Substitutions in a minibinder against a Flavobacteriaceae STAS/SEC14 domain-containing protein

The binder, a helical protein of 93 residues, covered a largely hydrophobic surface formed by two helical stretches and adjoining loops of its target, a STAS/SEC14 domain-containing protein from Flavobacteriaceae. All structures and binding effects were computed, and none has been tested experimentally.

Target sequence: MIKVEDTPFFNDVLKIFNYPFGKLYIFSGFVISEIGEGVVLSWDNAKQMVEDVEGFLGTNGKDLVYISNRINSYSVVPQDWLKYFKLNYGLKAYFVVTAANKGSFNITFEKLFFRSKIKTFTCLVEAVNKAKTRKQEVA

Starting binder sequence: HHIVKKIEKFIRQFNEGIDKISSDPKVRETILAKTLPGIVELYLIGQRILRTGIETKEDDKQVDKTKKKLKKQLIKIAKEYGAAGEVIEVFNN

The predicted pose of the binder on its target:
Amino acid sequence: MIKVEDTPFFNDVLKIFNYPFGKLYIFSGFVISEIGEGVVLSWDNAKQMVEDVEGFLGTNGKDLVYISNRINSYSVVPQDWLKYFKLNYGLKAYFVVTAANKGSFNITFEKLFFRSKIKTFTCLVEAVNKAKTRKQEVA
Amino acid sequence: HHIVKKIEKFIRQFNEGIDKISSDPKVRETILAKTLPGIVELYLIGQRILRTGIETKEDDKQVDKTKKKLKKQLIKIAKEYGAAGEVIEVFNN
Repeated sequence: MIKVEDTPFFNDVLKIFNYPFGKLYIFSGFVISEIGEGVVLSWDNAKQMVEDVEGFLGTNGKDLVYISNRINSYSVVPQDWLKYFKLNYGLKAYFVVTAANKGSFNITFEKLFFRSKIKTFTCLVEAVNKAKTRKQEVA
Repeated sequence: HHIVKKIEKFIRQFNEGIDKISSDPKVRETILAKTLPGIVELYLIGQRILRTGIETKEDDKQVDKTKKKLKKQLIKIAKEYGAAGEVIEVFNN
């Protein structure tokens, strides 16, 4: 698994937010998260990320592609899933980058709450290229 | 892990069952709100097994019990939308 910092596109980053629970990399048209090993991700964590993205970009994320680069194993507070459901209405797309043998359990449950817009990749660069080739056409 | 795969299969079937009931995101949200306790229970069992590497006979029994409860809840909701037959068929595959 490759980190955002080790990619050829890292120089295009607009802003990096560092949290106790992980990192968020803001690019033009997409954001990438890397959550820490063993983190139990809560709504409060997700809410902080959303507020920081909206505050930096000045938008509600309507045309934003969210990429979860799952370089580490983490879980979610499952009682918060309905809160995530409402949050994801505003996203253009939700991409997950994970090793072929990992993360299928969490993705299976996430598909209940993120509708059918979740796409999975095994290569971060490929996911970013897909995010960039999604035209900036009026939705 | 056998129990983890059983949970994954059931959750995929459950998701397909919801799609047979409605494509309306508000209906989906309502179904998920009503069924969340069972979904959470399956997630927590699966996550503990993945974290510890330990599956027990009690885990398997509890998963089967929770699956039956969730299936019954979803079929009841499906009847309100005229989709009970379609949902039952999803679980028979």

At the start, the binder's first helix lay along target Phe105, Thr108, Phe109 and Leu112. Its second helix shared much of that patch and also reached target Pro78, Trp81, Leu82, Phe85 and Phe113. Each step altered the best design so far and was compared with it. All substitutions were in the binder.

In step 1, A33I/Y43I weakened predicted affinity. Binder Tyr43 had rested against target Pro78, Trp81, Phe105, Asn106 and Phe109, with hydrogen bonds to Asn106 and the Val76 backbone. Isoleucine, shorter and lacking a hydroxyl, reached only Pro78 and Phe109. Firmer contact between binder Ile33 and target Leu82 apparently did not compensate, and the starting design was retained.

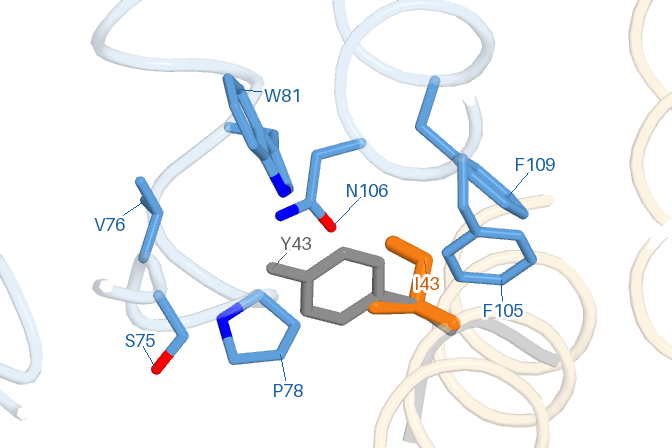
Y43I beside target Val76, Pro78, Trp81, Phe105, Asn106 and Phe109, with the old side chain gray, the new one orange and target residues blue. Throughout, dashed lines are the polar contacts of just the one model drawn; a bond that most other predictions lack is treated as absent in the text.

In step 2, R12K/E89F left modeled binding essentially unchanged and was not kept. Binder Lys12 preserved the positive charge and leaned on target Thr108, which arginine had only grazed. Binder position 89, in the fourth helix, made no lasting target contact with either side chain.

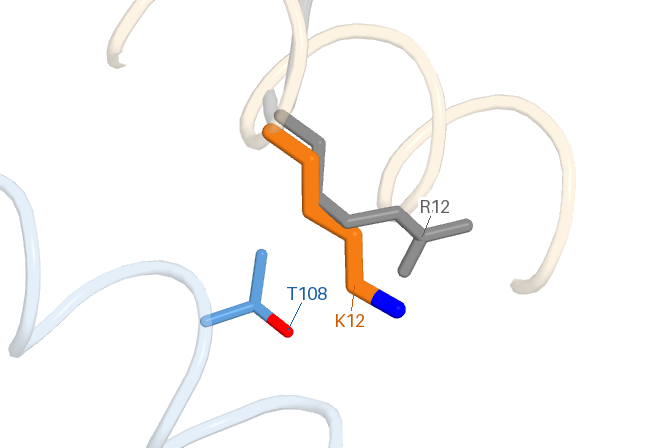
R12K beside target Thr108.

Taken together, S23K/L36F/L50K in step 3 appeared neutral in the predictions and was set aside. Binder Phe36 added target Gln79 and Trp81 to leucine's contacts with Leu82 and Phe113, but Tyr43 lost its bond to the target backbone, so gains and losses may have canceled. Binder Lys50 still lay against target Phe105, and loop residue 23 stayed clear of the interface.

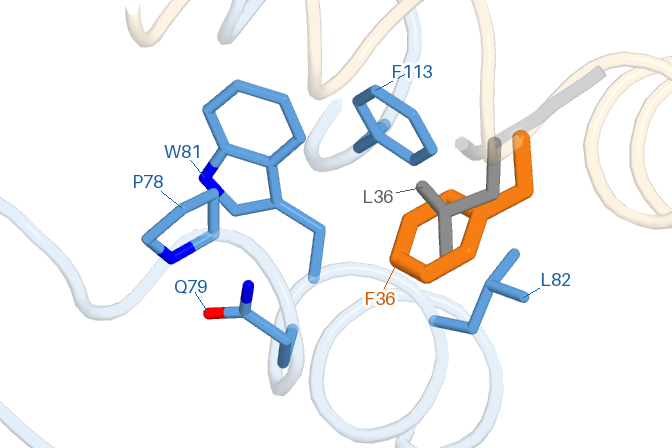
L36F beside target Gln79, Trp81, Leu82 and Phe113.

In the N15Q/I18M/P25L variant of step 4, predicted recognition of the target was about the same. Binder Gln15 retained the amide's hydrogen bond to the target Lys111 backbone and also packed against that residue. Binder Met18 and Leu25 kept their predecessors' neighbors, while Arg28 lost its hold on target Phe85 and Leu112. The variant was not adopted.

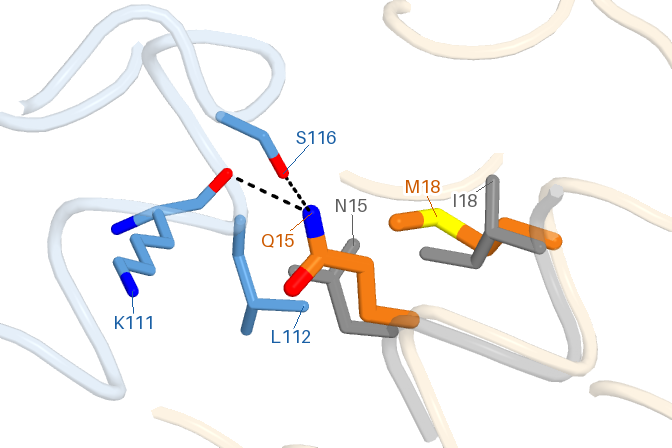
N15Q/I18M beside target Lys111 and Leu112.

Step 5 introduced L32I/L36S/G46I, and the starting design remained the better predicted binder. Small, polar Ser36 gave up the binder's hydrophobic contacts with target Leu82 and Phe113 at that position, although Ile32 now reached Leu82. Binder Ile46 pressed against target Phe105 and Phe109, and binder Ile7 lost Phe105. Either lost packing or crowding could have contributed.

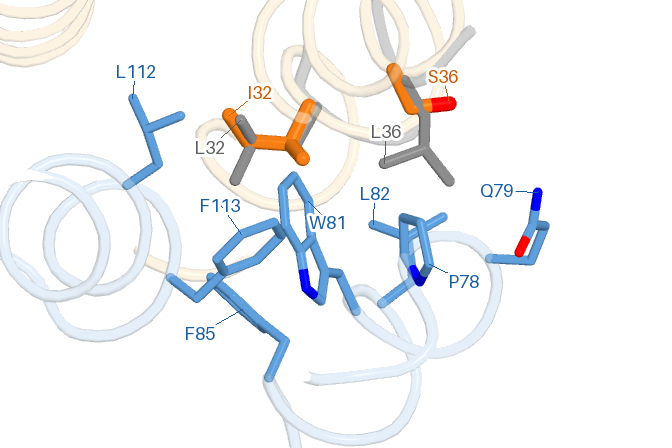
L32I/L36S beside target Leu82, Leu112 and Phe113.

In step 6, I11V/L36M improved predicted affinity and gave a new best design so far. Binder Val11 still met target Thr108, Phe109 and Leu112, and Met36 still met Leu82 and Phe113. Elsewhere, binder Gln47 gained target Ser75 while Ile39 lost Trp81. A smaller valine and a flexible methionine may have fitted more comfortably, but the contacts offered no clear explanation.

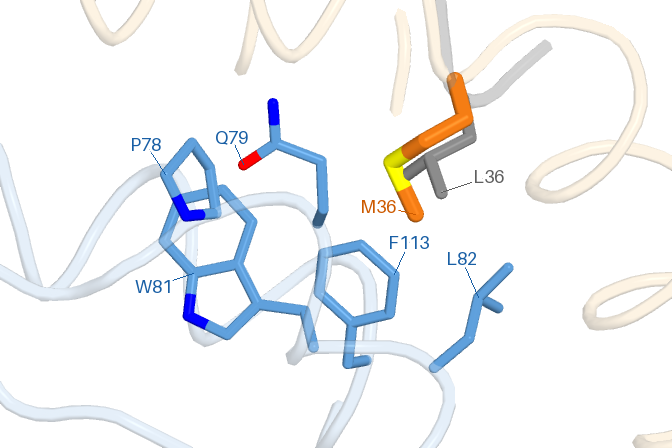
L36M beside target Leu82 and Phe113.

With L32Y/A33N/L42M in step 7, binding was predicted to be compromised, and the variant was dropped. Binder Tyr32 formed a hydrogen bond to the target Leu112 backbone, but Arg28 lost its own bond there and its contact with Phe85. Binder Met42 only brushed target Phe109, against which leucine had packed, and Asn33 remained marginal. The new bond thus seemed an exchange rather than a gain.

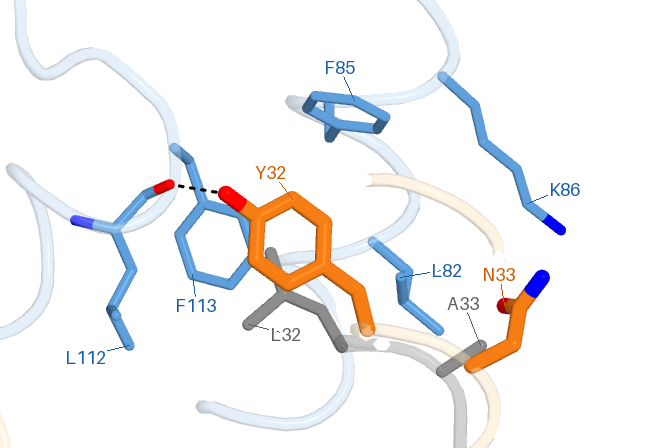
L32Y/A33N beside target Leu82, Phe85, Leu112 and Phe113.

As a set, D19W/I39M/G46I in step 8 strongly disfavored modeled binding and was discarded. Binder Trp19 replaced a salt bridge to target Arg115 with simple packing, and Met39 kept target Leu112 but lost Phe109. As in step 5, binder Ile46 met target Phe105 while Ile7 lost it, suggesting little room at position 46. The three effects could not be separated.

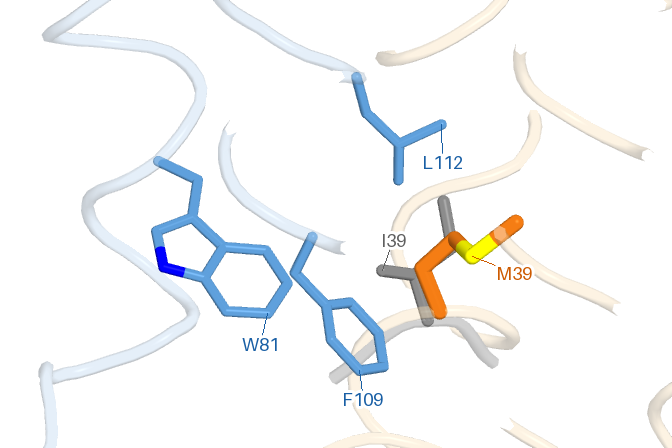
I39M beside target Trp81, Phe109 and Leu112.

In the V11G/R12S/P25M variant of step 9, predicted recognition was poorer. Glycine, which has no side chain and tends to destabilize helices, largely removed the packing of binder position 11 on target Thr108, Phe109 and Leu112. Binder Ser12 stayed peripheral, and new contacts from Met25 to target Phe85 and Arg115 apparently fell short. The step 6 design was retained.

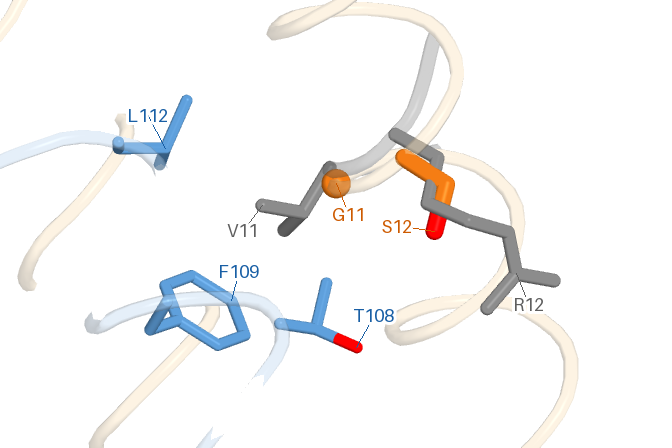
V11G/R12S beside target Thr108, Phe109 and Leu112.

Step 10, H1F/E8M/V11I, roughly matched the best design so far in predicted binding and did not replace it. Binder Met8 traded glutamate's hydrogen bonds to target Ser104 and the Phe105 backbone for packing across Ser104, Phe105 and Thr108, suggesting that those bonds were dispensable. Binder Ile11 had the same partners as valine, and Phe1 made no stable contact.

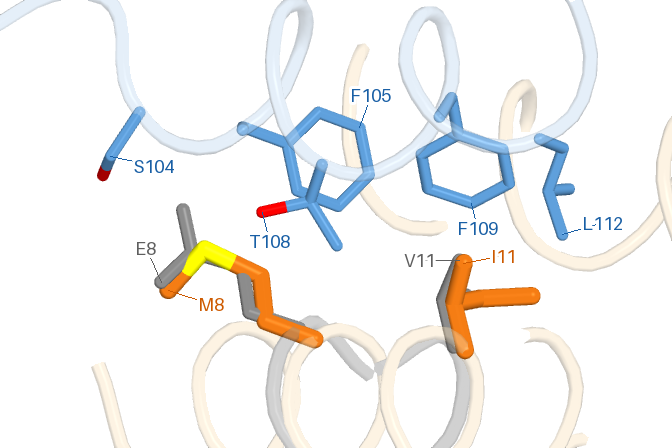
E8M/V11I beside target Ser104, Phe105, Thr108, Phe109 and Leu112.

In step 11, I7H/E8K/Y43I sharply weakened predicted affinity and was rejected. Binder Lys8 lost glutamate's hydrogen bonds without supplying methionine's packing, and Ile43 kept only target Phe109 from tyrosine's broad footprint. Binder His7 still touched target Phe105 and Phe109, but with a more polar ring. Both helices therefore appeared to cover this aromatic patch less well.

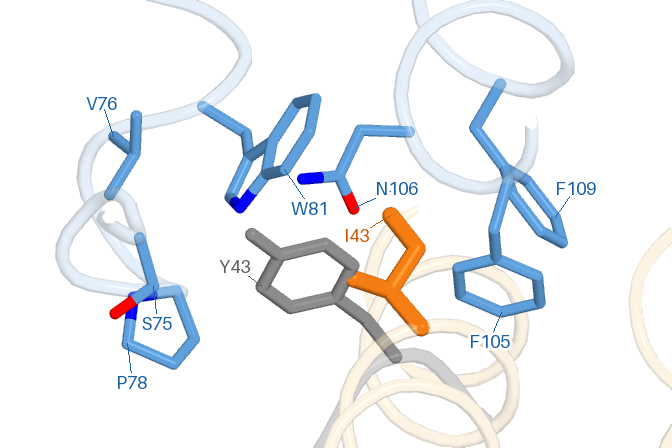
Y43I beside target Ser75, Val76, Pro78, Trp81, Phe105, Asn106 and Phe109.

With V11I/M36L/Q47M in step 12, modeled binding was impaired, and the variant was not kept. The first two substitutions undid step 6 without changing their own target partners. Binder Met47 stayed on target Phe105 but lost glutamine's contact with Ser75 and its hydrogen bond to Asn106. The reversal, the missing amide or both could have been responsible.

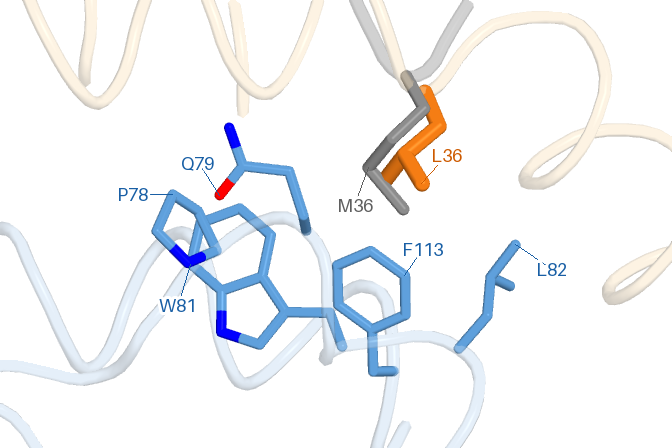
M36L beside target Leu82 and Phe113.

Together, L32Y/P37D in step 13 disfavored predicted binding and was set aside. Binder Tyr32 again bonded to the target Leu112 backbone and gained Leu82, but both it and binder Arg28 lost target Phe85. Position 37 had no steady target contact, although exchanging proline for aspartate could have altered the shape of the binder's second helix.

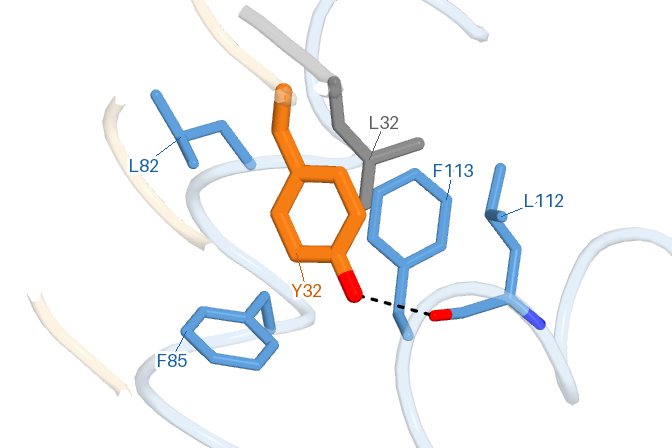
L32Y beside target Leu82, Phe85, Leu112 and Phe113.

In the V4L/E8M/F14L variant of step 14, predicted recognition was better, and it became the best design so far. Binder Leu4 kept valine's contact with target Phe105, Met8 replaced hydrogen bonding with packing on Phe105 and Thr108, and Leu14 stayed at the margin of Leu112. Greater nonpolar coverage of Phe105 was a plausible cause, but E8M had also appeared in neutral step 10 and could not be credited alone.

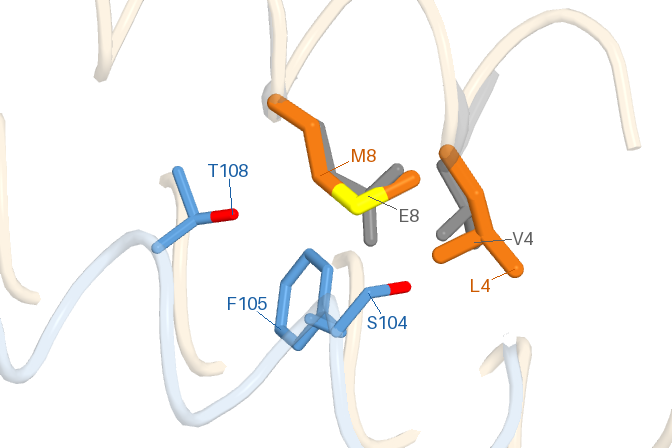
V4L/E8M beside target Ser104, Phe105 and Thr108.

Step 15 introduced N15D/L42I, and the step 14 design remained the better predicted binder. Binder Asp15 gained a salt bridge to target Arg115 but, lacking an amide donor, lost the bond to the Lys111 backbone. Binder Ile42 kept target Phe109, while neighboring Tyr43 lost Ser75, Val76 and its bond to Asn106. The added charge pair was evidently insufficient.

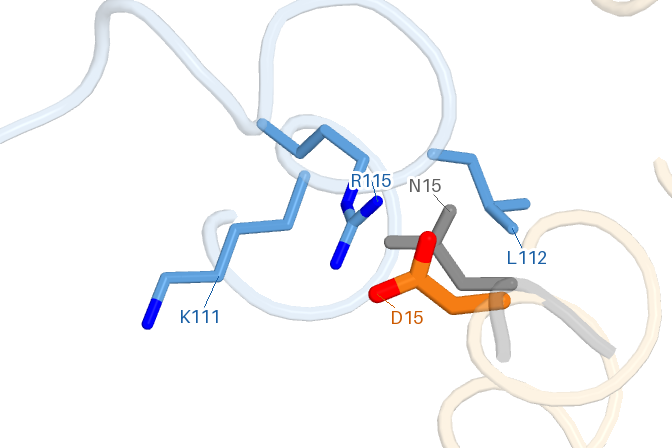
N15D beside target Lys111, Leu112 and Arg115.

In step 16, L4D/G46A greatly weakened predicted affinity and was discarded. Charged Asp4 no longer held target Phe105, as the binder's leucine had. Binder Ala46 packed against that ring, while Ile7 lost it and Leu42 lost target Phe109. Even a methyl group at position 46 may have been intrusive, though the loss of Leu4 could also explain the result.

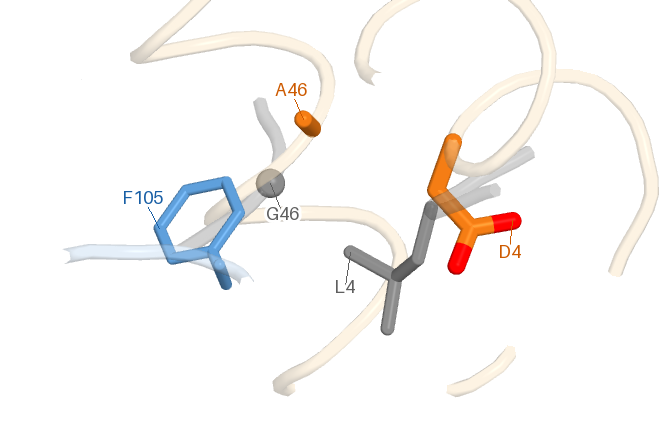
L4D/G46A beside target Phe105.

With M8E/V11I/A33K in step 17, modeled binding was largely unaffected, and the variant was not adopted. Binder Glu8 restored hydrogen bonds to target Ser104 and the Phe105 backbone, Ile11 kept valine's partners, and Lys33 lay against target Leu82. Other contacts from binder Tyr43 and Gln47 were lost. Position 8 again seemed able to serve through either polar or nonpolar contacts.

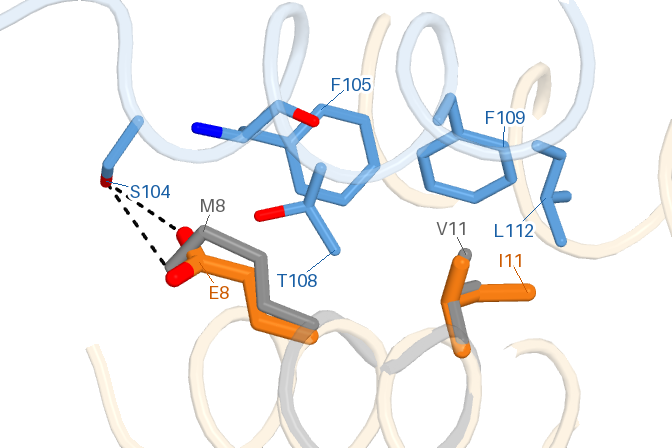
M8E/V11I beside target Ser104, Phe105, Thr108, Phe109 and Leu112.

In combination, M8L/E29V/L44M in step 18 disfavored predicted binding and was dropped. Every substituted position kept its target partners: Phe105 and Thr108 for Leu8, Phe85 for Val29, and Pro78 for Met44. Binder Ile7 lost target Phe105 and Tyr43 lost Ser75, but these small shifts did not clearly explain the decline.

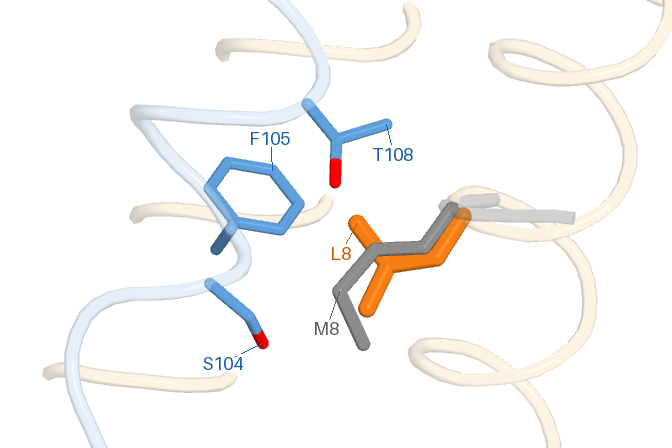
M8L beside target Ser104, Phe105 and Thr108.

In the I3T/L32Y/Y43N variant of step 19, predicted recognition was better, and all three substitutions were kept. Binder Asn43 touched only target Pro78 and Phe109, but Gln47 gained a hydrogen bond to target Ser75 and Ile39 reached Phe113. Binder Tyr32 packed against target Leu82 and Phe113 and took over Arg28's bond to the Leu112 backbone, while Thr3 made no steady contact. Because L32Y and a shortened residue 43 had each appeared in poorer variants, the gain may have depended on the combination or on asparagine's polarity. The contacts did not settle this.

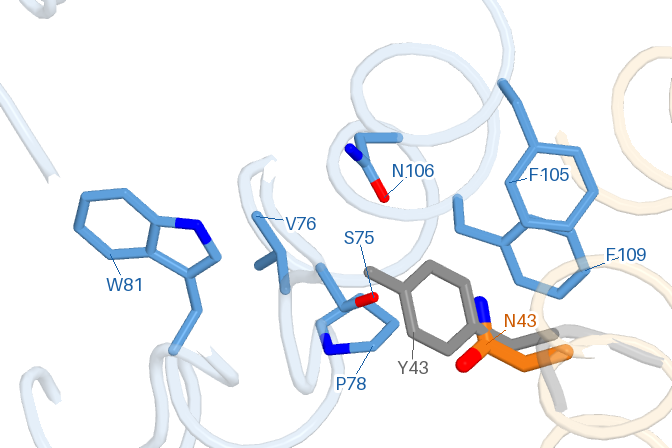
Y43N beside target Ser75, Val76, Pro78, Trp81, Phe105, Asn106 and Phe109.

The step 19 design was the best overall, carrying I3T/V4L/E8M/I11V/F14L/L32Y/L36M/Y43N. It was predicted to bind far better than the starting design, with a confidently modeled interface.

Final binder sequence: HHTLKKIMKFVRQLNEGIDKISSDPKVRETIYAKTMPGIVELNLIGQRILRTGIETKEDDKQVDKTKKKLKKQLIKIAKEYGAAGEVIEVFNN

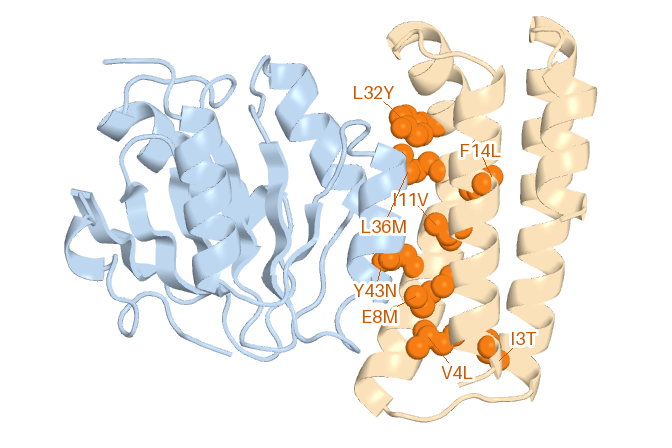
The final complex, with the target pale blue, the binder pale orange and side chains that differ from the start as orange spheres.

Overall, the predictions favored nonpolar coverage of target Phe105, Phe109, Leu112 and Phe113. Binder Leu4, Ile7, Met8, Val11, Ile39, Leu42 and Leu50 supplied much of it, with glutamate also tolerated at position 8 and isoleucine at 11. Position 36 suited a sizable hydrophobic residue, with methionine in the best design. Polar partners lined the edges: binder Gln47 for target Ser75 and Asn106, and binder Asn15 and Asp19 for target Arg115. Tyrosine at binder position 32 was favored only in the variant that also carried Asn43 and Thr3, whereas position 43 otherwise did well as tyrosine.

The predictions argued against aspartate at binder positions 4 and 15, lysine at 8, glycine at 11, serine at 36, isoleucine at 43, and alanine or isoleucine in place of Gly46. Since every step combined substitutions, these preferences remained inferences, and added contacts alone were a poor guide to predicted binding.